Nanobody swaps against the DnaA N-terminal domain

The surface covered here is one face of a small helical domain: two greasy aromatic residues, a line of acidic side chains along the helices, and a neighboring strand and loops that carry basic and acidic groups. It belongs to the DnaA N-terminal domain-containing protein from Actinomycetota, and the binder is a nanobody. Every structure and every outcome below is computed; no binding has been measured.

Target sequence: MDIVAIRSQWVSILDRLERKDHIAWLAFFDARLVSIDRNTLSLDYSDSQKFATSHQFTASRQKHTALLEEAIFEVLGTKLTIAQDS
Starting nanobody: QVQLQESGGGLVQAGGSLRLSCAASGSISSLIFMGWYRQAPGKQREFVAISLAGKTYYAGSVKGRFTISRDNAKNTVYLQMNSLEPEDTAVYYCNVGNPEPSYWGQGTQVTVSA

Backbone model:
Amino acid sequence: MDIVAIRSQWVSILDRLERKDHIAWLAFFDARLVSIDRNTLSLDYSDSQKFATSHQFTASRQKHTALLEEAIFEVLGTKLTIAQDS
Amino acid sequence: QVQLQESGGGLVQAGGSLRLSCAASGSISSLIFMGWYRQAPGKQREFVAISLAGKTYYAGSVKGRFTISRDNAKNTVYLQMNSLEPEDTAVYYCNVGNPEPSYWGQGTQVTVSA
């Protein structure tokens, strides 16, 4: 798998995530796809930090990441782990 | 490479309106992501309005007052800001990409006086 394939389906992945959990979607909607190494997809979602200081993001980050991984699997058929690029 | 230039900022009294423009230079293909963010001094940059694949979202503090739009013929993204409040004072940035946000403008100052 490569990042070009992920990028081509990124809107579909985000649509799936929104249907699963709107708050999880808020955490990732403006994420930038940085790189993929083995099964780890690195994202930059630092622009969503305003939401991260609210209760909606801070209390549920691990859950929201798992939901994104589920959405990726449902769209791509590939199990990926999300890492934050910092 | 897309370059972005914001304009339309300025000083306005509370209750007033401004329309921000974000003109894109170079070839603009189908933009999937268009967004406006703002940053007040000493604060983190925050999302204001976005359009993602035709679906729009607004920060709660601006919903009903601000409207994002685009004119593809002019390669320009707009933010119509009505009923402005002093709390809207910030530098406003546009951000676009396909599909993820990749290009930022330099920012335009909006100052709302009481």

Numbering runs sequentially along each chain as shown, not by an antibody scheme. On the target, Arg7, Trp10, Val11, Leu14, Asp15, Glu18 and Trp25 lie in helices, Phe29 and Asp30 in a loop, Arg32 and Leu33 in a strand, and Asp47 in another loop. In the starting model, the binder's CDR1 and CDR2 cover Phe29, Trp25 and Glu18, CDR3 reaches Arg7 and Leu33, and framework residues meet Asp30 and Asp47. This design is the first running best.

1. Binder Phe33, in CDR1, lies against target Phe29 and Asp30. What does a swap of Phe33 to Met do? It comes out far behind the running best in the prediction, and Phe33 stays. The model no longer places the residue reliably. Met is greasy but has no aromatic ring, which may be what Phe29 misses.

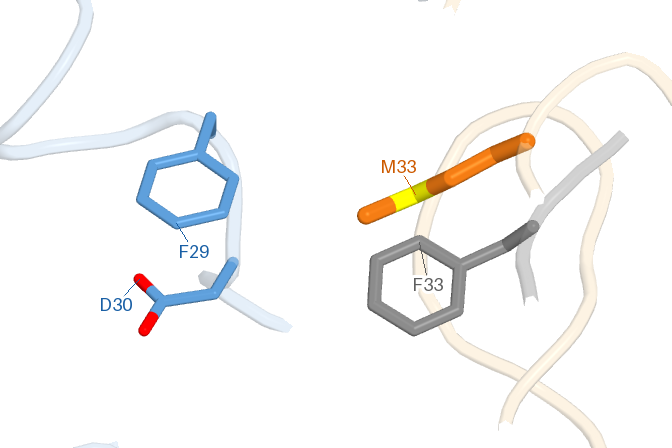
Close-up of Phe33 to Met, with the old side chain in gray, the new one in orange and target residues Phe29 and Asp30 in blue. Here and below, any dashes link polar atoms that lie close in one sampled model; only those that persist from model to model count as bonds in the text.

2. Binder Glu100, in CDR3, forms a salt bridge with target Arg7, hydrogen-bonds to the backbone of Leu33 and touches Arg32. Can a large aromatic take over, with Glu100 to Trp? By the model, this variant is much less likely to bind than the running best, so Glu100 remains. No trustworthy placement emerges for Trp100. It has no negative charge to offer Arg7, a likely part of the loss.

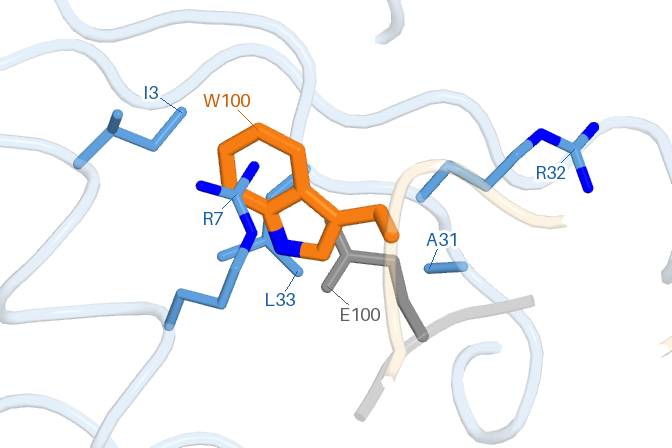
Close-up of Glu100 to Trp, laid onto the earlier design's pose, with target residues Ile3, Arg7, Ala31, Arg32 and Leu33.

3. What if the charge at the same position is reversed, Glu100 to Arg, where the old side chain pairs with target Arg7? The swap is predicted to be very harmful, and the running best is unchanged. The new side chain has no dependable position in the model. A positive group near Arg7 and Arg32 would probably be repelled.

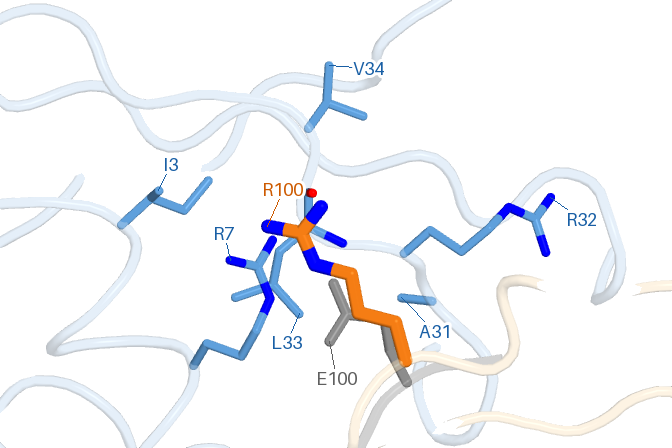
Close-up of Glu100 to Arg, laid onto the earlier design's pose, with target residues Ile3, Arg7, Ala31, Arg32, Leu33 and Val34.

4. Two swaps come together: Phe33 to Ile in CDR1 and Leu52 to Tyr in CDR2. Phe33 covers target Phe29 and Asp30, while Leu52 only grazes Leu14 and Phe29. How does the pair fare? It falls far behind the running best in the prediction, and neither swap is kept. The model is unsure where either new residue goes. Ile33 lacks the aromatic ring, which may contribute, but the pair cannot be split.

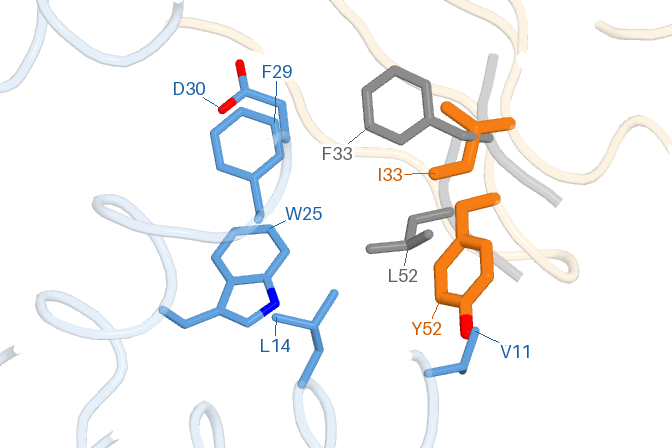
Close-up of Phe33 to Ile and Leu52 to Tyr, laid onto the earlier design's pose, with target residues Val11, Leu14, Trp25, Phe29 and Asp30.

5. Binder Glu100 sits beside target Leu33 as well as Arg7. Would a purely greasy side chain, Glu100 to Ile, serve there? It comes out behind the running best, plainly though not drastically, and Glu100 stays. Its contacts cannot be read with confidence. Ile is uncharged, so the salt bridge to Arg7 has no replacement, a plausible reason for the drop.

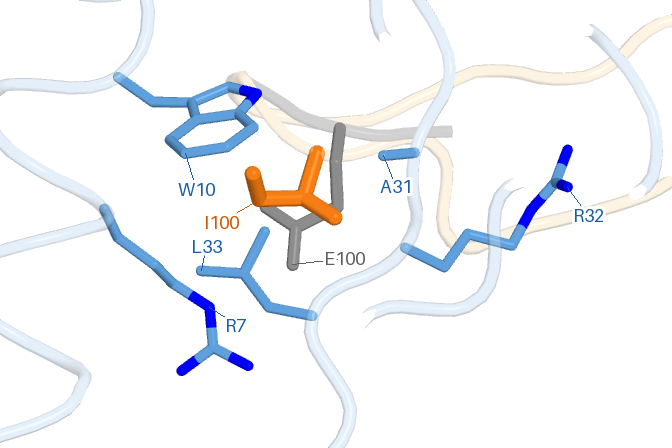
Close-up of Glu100 to Ile, with target residues Arg7, Trp10, Ala31, Arg32 and Leu33.

6. Next, Leu52 to Glu in CDR2 is paired with Glu100 to Asp in CDR3. Leu52 has only slight contact with target Leu14 and Phe29; Glu100 holds Arg7 and the Leu33 backbone. Is a shorter acid enough, with a new charge at 52? The pair is predicted to be very harmful, and both swaps are dropped. Neither residue settles in the model. Asp is shorter than Glu and Glu52 puts a charge near greasy residues; either could matter, and the trial does not say which.

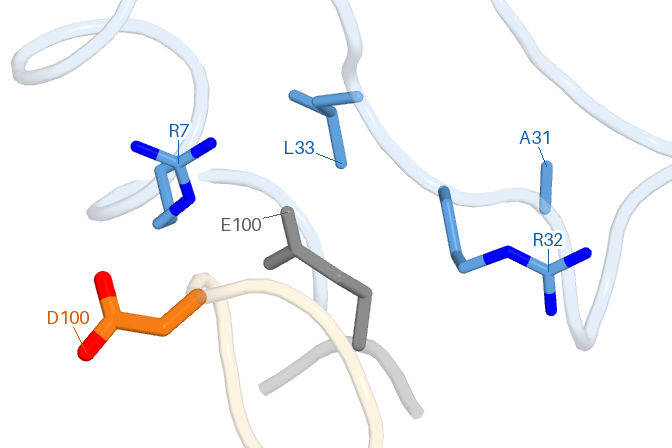
Close-up of Glu100 to Asp, laid onto the earlier design's pose, with target residues Arg7, Ala31, Arg32 and Leu33.

7. Two CDR2 residues change size: Ile50 to Val, slightly smaller, and Ala53 to Leu, larger. Ile50 touches target Trp25 and Phe29, and Ala53 touches Val11. What is the net effect? The variant is less likely to bind than the running best, by the model, and neither swap is carried forward. With no reliable contacts to inspect, the cause stays open; the bulk of Leu53 beside Val11 is one candidate.

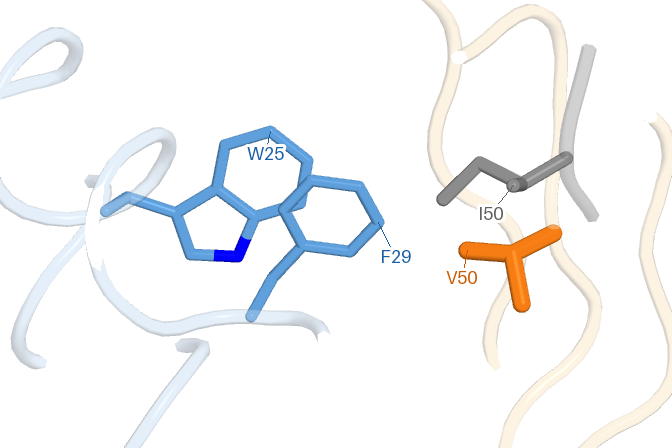
Close-up of Ile50 to Val, with target residues Trp25 and Phe29.

8. Now CDR2 changes its charges: Ala53 to Glu and Lys55 to Ile. Ala53 rests on target Val11, and Lys55 forms a salt bridge with Glu18. Does the surface accept the exchange? The pair lands far behind the running best in the prediction, so Ala53 and Lys55 stay. The model commits to no position for either newcomer. Together they add a negative charge and remove a positive one near an acidic stretch of helix, which probably hurts.

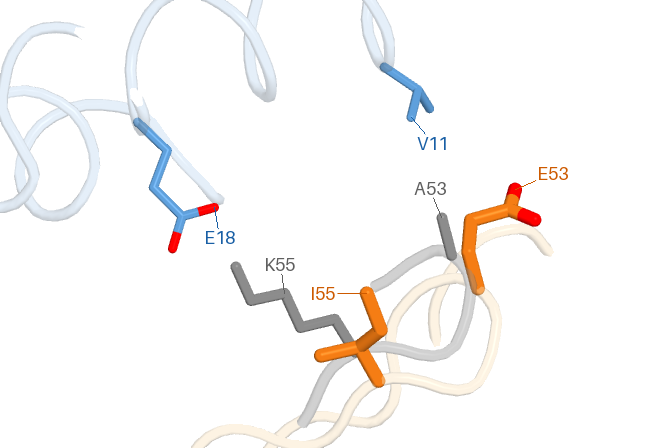
Close-up of Ala53 to Glu and Lys55 to Ile, laid onto the earlier design's pose, with target residues Val11 and Glu18.

9. Binder Tyr57, in CDR2, hydrogen-bonds to target Glu18 and lies against Trp25. What follows from Tyr57 to Val, which cannot make that hydrogen bond? The swap is predicted to be harmless: it roughly ties with the running best, and Tyr57 is retained. Val57 still touches Trp25, and Lys55 now also lies against Glu18, which may offset the lost bond.

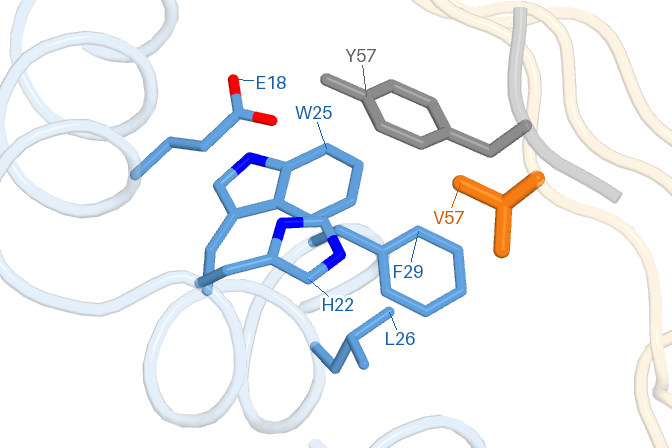
Close-up of Tyr57 to Val, with target residues Glu18, His22, Trp25, Leu26 and Phe29.

10. Ile50 to Val is tried with Tyr57 to Ile, both in CDR2. Ile50 meets target Trp25 and Phe29; Tyr57 meets Glu18 and Trp25. Does a greasier, reshaped pair help? It comes out ahead in the prediction, and both swaps are carried forward as the new running best. Val50 keeps Phe29, while Ile57 touches both Trp25 and Phe29. The backbone of Pro101 also gains a hydrogen bond to Arg32, though Arg45 now sits near that like charge. Greasy contact with Phe29 is a likely help, but neither swap can claim the gain alone.

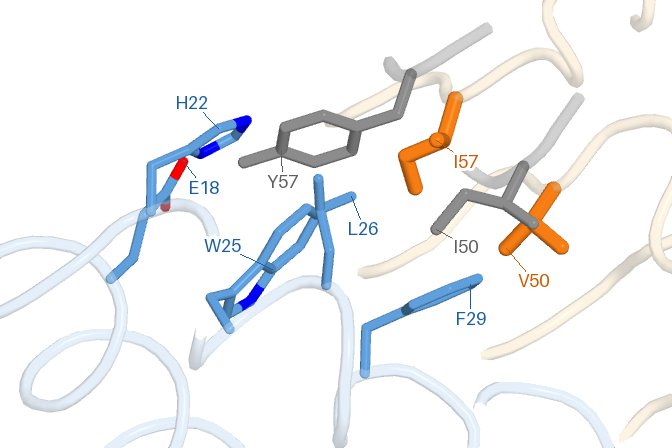
Close-up of Ile50 to Val and Tyr57 to Ile, with target residues Glu18, His22, Trp25, Leu26 and Phe29.

11. In this running best, Lys55 forms salt bridges with target Asp15 and Glu18, and Gly97 in CDR3 has no steady contact. What happens with Lys55 to Leu and Gly97 to Phe together? The pair is predicted to be very harmful, and neither is kept. The new side chains have no dependable placement. Leu55 cannot pair with the two acids, a probable cost, though Phe97 may add its own.

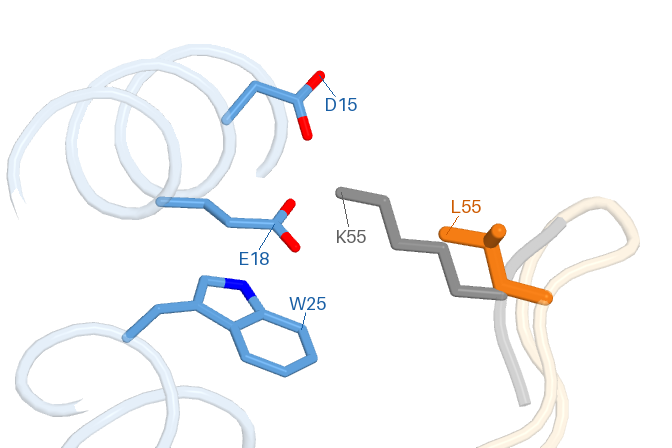
Close-up of Lys55 to Leu, laid onto the earlier design's pose, with target residues Asp15, Glu18 and Trp25.

12. Binder Phe33 still lies against target Phe29 and Asp30. Can a small greasy residue stand in, Phe33 to Val? By the model, the variant is far less likely to bind than the running best, and Phe33 stays. Val33 cannot be placed reliably. It is smaller and not aromatic, so it probably covers Phe29 poorly.

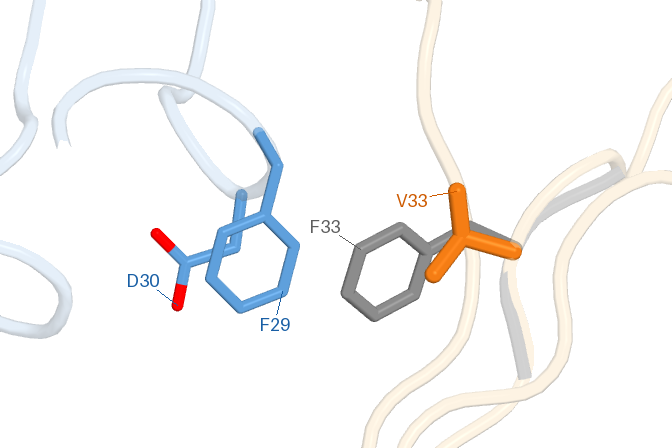
Close-up of Phe33 to Val, laid onto the earlier design's pose, with target residues Phe29 and Asp30.

13. Val50 to Phe and Leu52 to His put two rings into CDR2, where both old residues touch target Phe29. Do the rings suit it? The pair drops far behind the running best in the prediction, and Val50 and Leu52 remain. No clear arrangement appears for either. Phe50 is much bulkier than Val and His52 more polar than Leu; which one does the damage is unresolved.

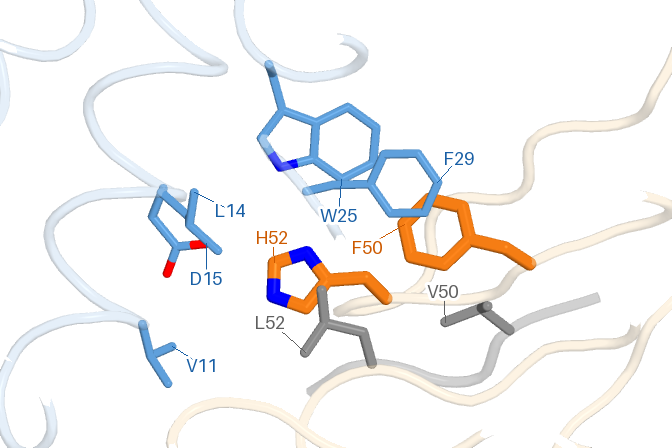
Close-up of Val50 to Phe and Leu52 to His, with target residues Val11, Leu14, Asp15, Trp25 and Phe29.

14. What does a polar side chain do in CDR1, with Phe33 to Gln, where the old ring covers target Phe29 and Asp30? It is predicted to be very harmful, and the running best holds. Gln33 finds no trustworthy position. It is polar and lacks a ring, a poor match for Phe29.

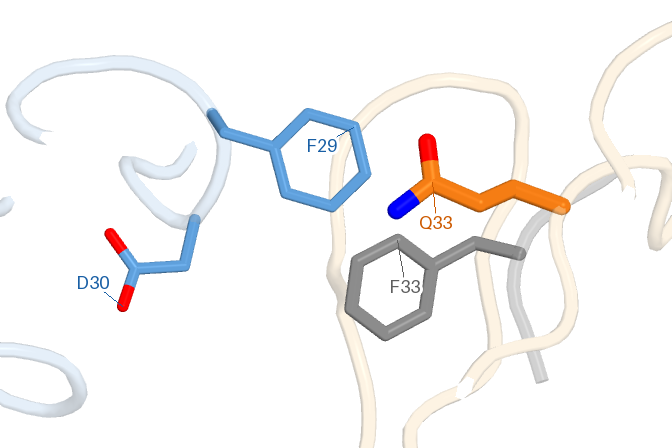
Close-up of Phe33 to Gln, with target residues Phe29 and Asp30.

15. Ile57 to Met and Glu100 to Met are made together. Ile57 touches target Trp25 and Phe29; Glu100 pairs with Arg7 and lies against Arg32 and Leu33. Can two flexible greasy side chains do the same work? The variant comes out behind the running best, and both swaps are dropped. Met57 touches Trp25 and Leu26 but not Phe29. Met100 reaches Arg7, Trp10, Arg32 and Leu33, yet the salt bridge is gone. That lost charge pairing is a likely cost, though the share of each swap is unknown.

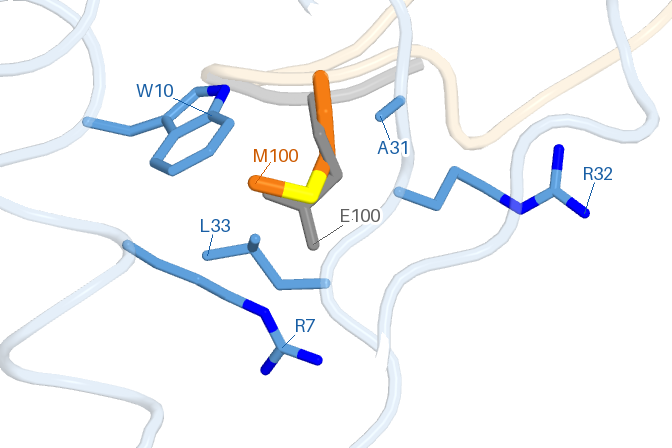
Close-up of Glu100 to Met, with target residues Arg7, Trp10, Ala31, Arg32 and Leu33.

16. Ile57 rests on target Trp25 and Phe29, with acidic Glu18 close by. What does Ile57 to Arg do? It comes out ahead in the prediction, and Arg57 joins Val50 in the new running best. Arg57 forms a salt bridge with Glu18 and still touches Trp25, giving up Phe29. The pose shifts as well: Arg45 trades its salt bridge with Asp47 for a hydrogen bond to that residue's backbone, and no longer sits near Arg32. Opposite charges at Glu18 are the likeliest help.

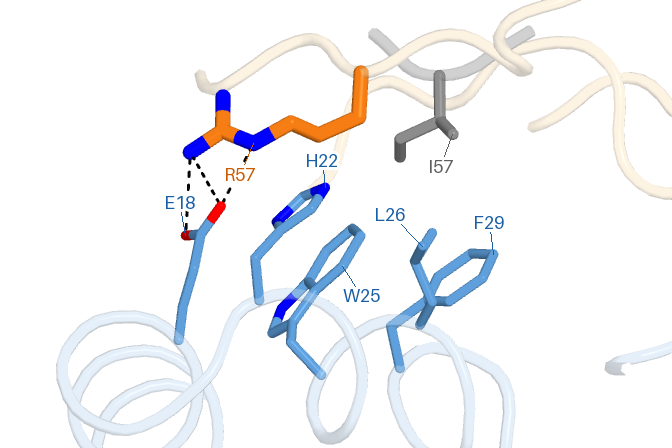
Close-up of Ile57 to Arg, with target residues Glu18, His22, Trp25, Leu26 and Phe29.

The last running best is the overall best. It differs from the start by Ile50 to Val and Tyr57 to Arg, and is predicted to be far ahead of it, with a modelled interface that is only moderately confident.

Final nanobody: QVQLQESGGGLVQAGGSLRLSCAASGSISSLIFMGWYRQAPGKQREFVAVSLAGKTRYAGSVKGRFTISRDNAKNTVYLQMNSLEPEDTAVYYCNVGNPEPSYWGQGTQVTVSA

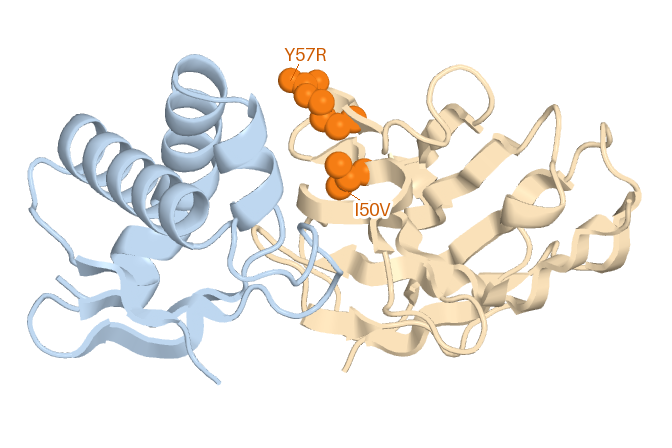
The whole final complex, with the target in pale blue, the binder in pale orange and the side chains that differ from the start as orange spheres.

What does this target want from a binder? The predictions favor an aromatic Phe at 33 against target Phe29: Met, Val and Gln each fail there alone, and Ile fails alongside another swap. They favor Glu at 100, facing Arg7; Trp, Arg and Ile all fall behind singly, while Asp and Met do so only in pairs. At 57, Tyr and Val are about equal, and Arg, which can meet both Glu18 and Trp25, looks best on the later background. Lys55 appears worth keeping near Asp15 and Glu18, though both of its replacements came with partners. The same doubt covers Ala53, where small seems safer, and Leu52, where Tyr, Glu and His all sat in losing pairs. Val at 50 belongs to the best design, but its own share is unproven. The things to avoid, then, are losing the ring at 33, losing or reversing the charge at 100, and, more tentatively, removing the positive charge at 55. Framework contacts from Tyr37, Arg45, Phe47 and Trp104 recur in the final model but were never swapped, so their importance remains untested.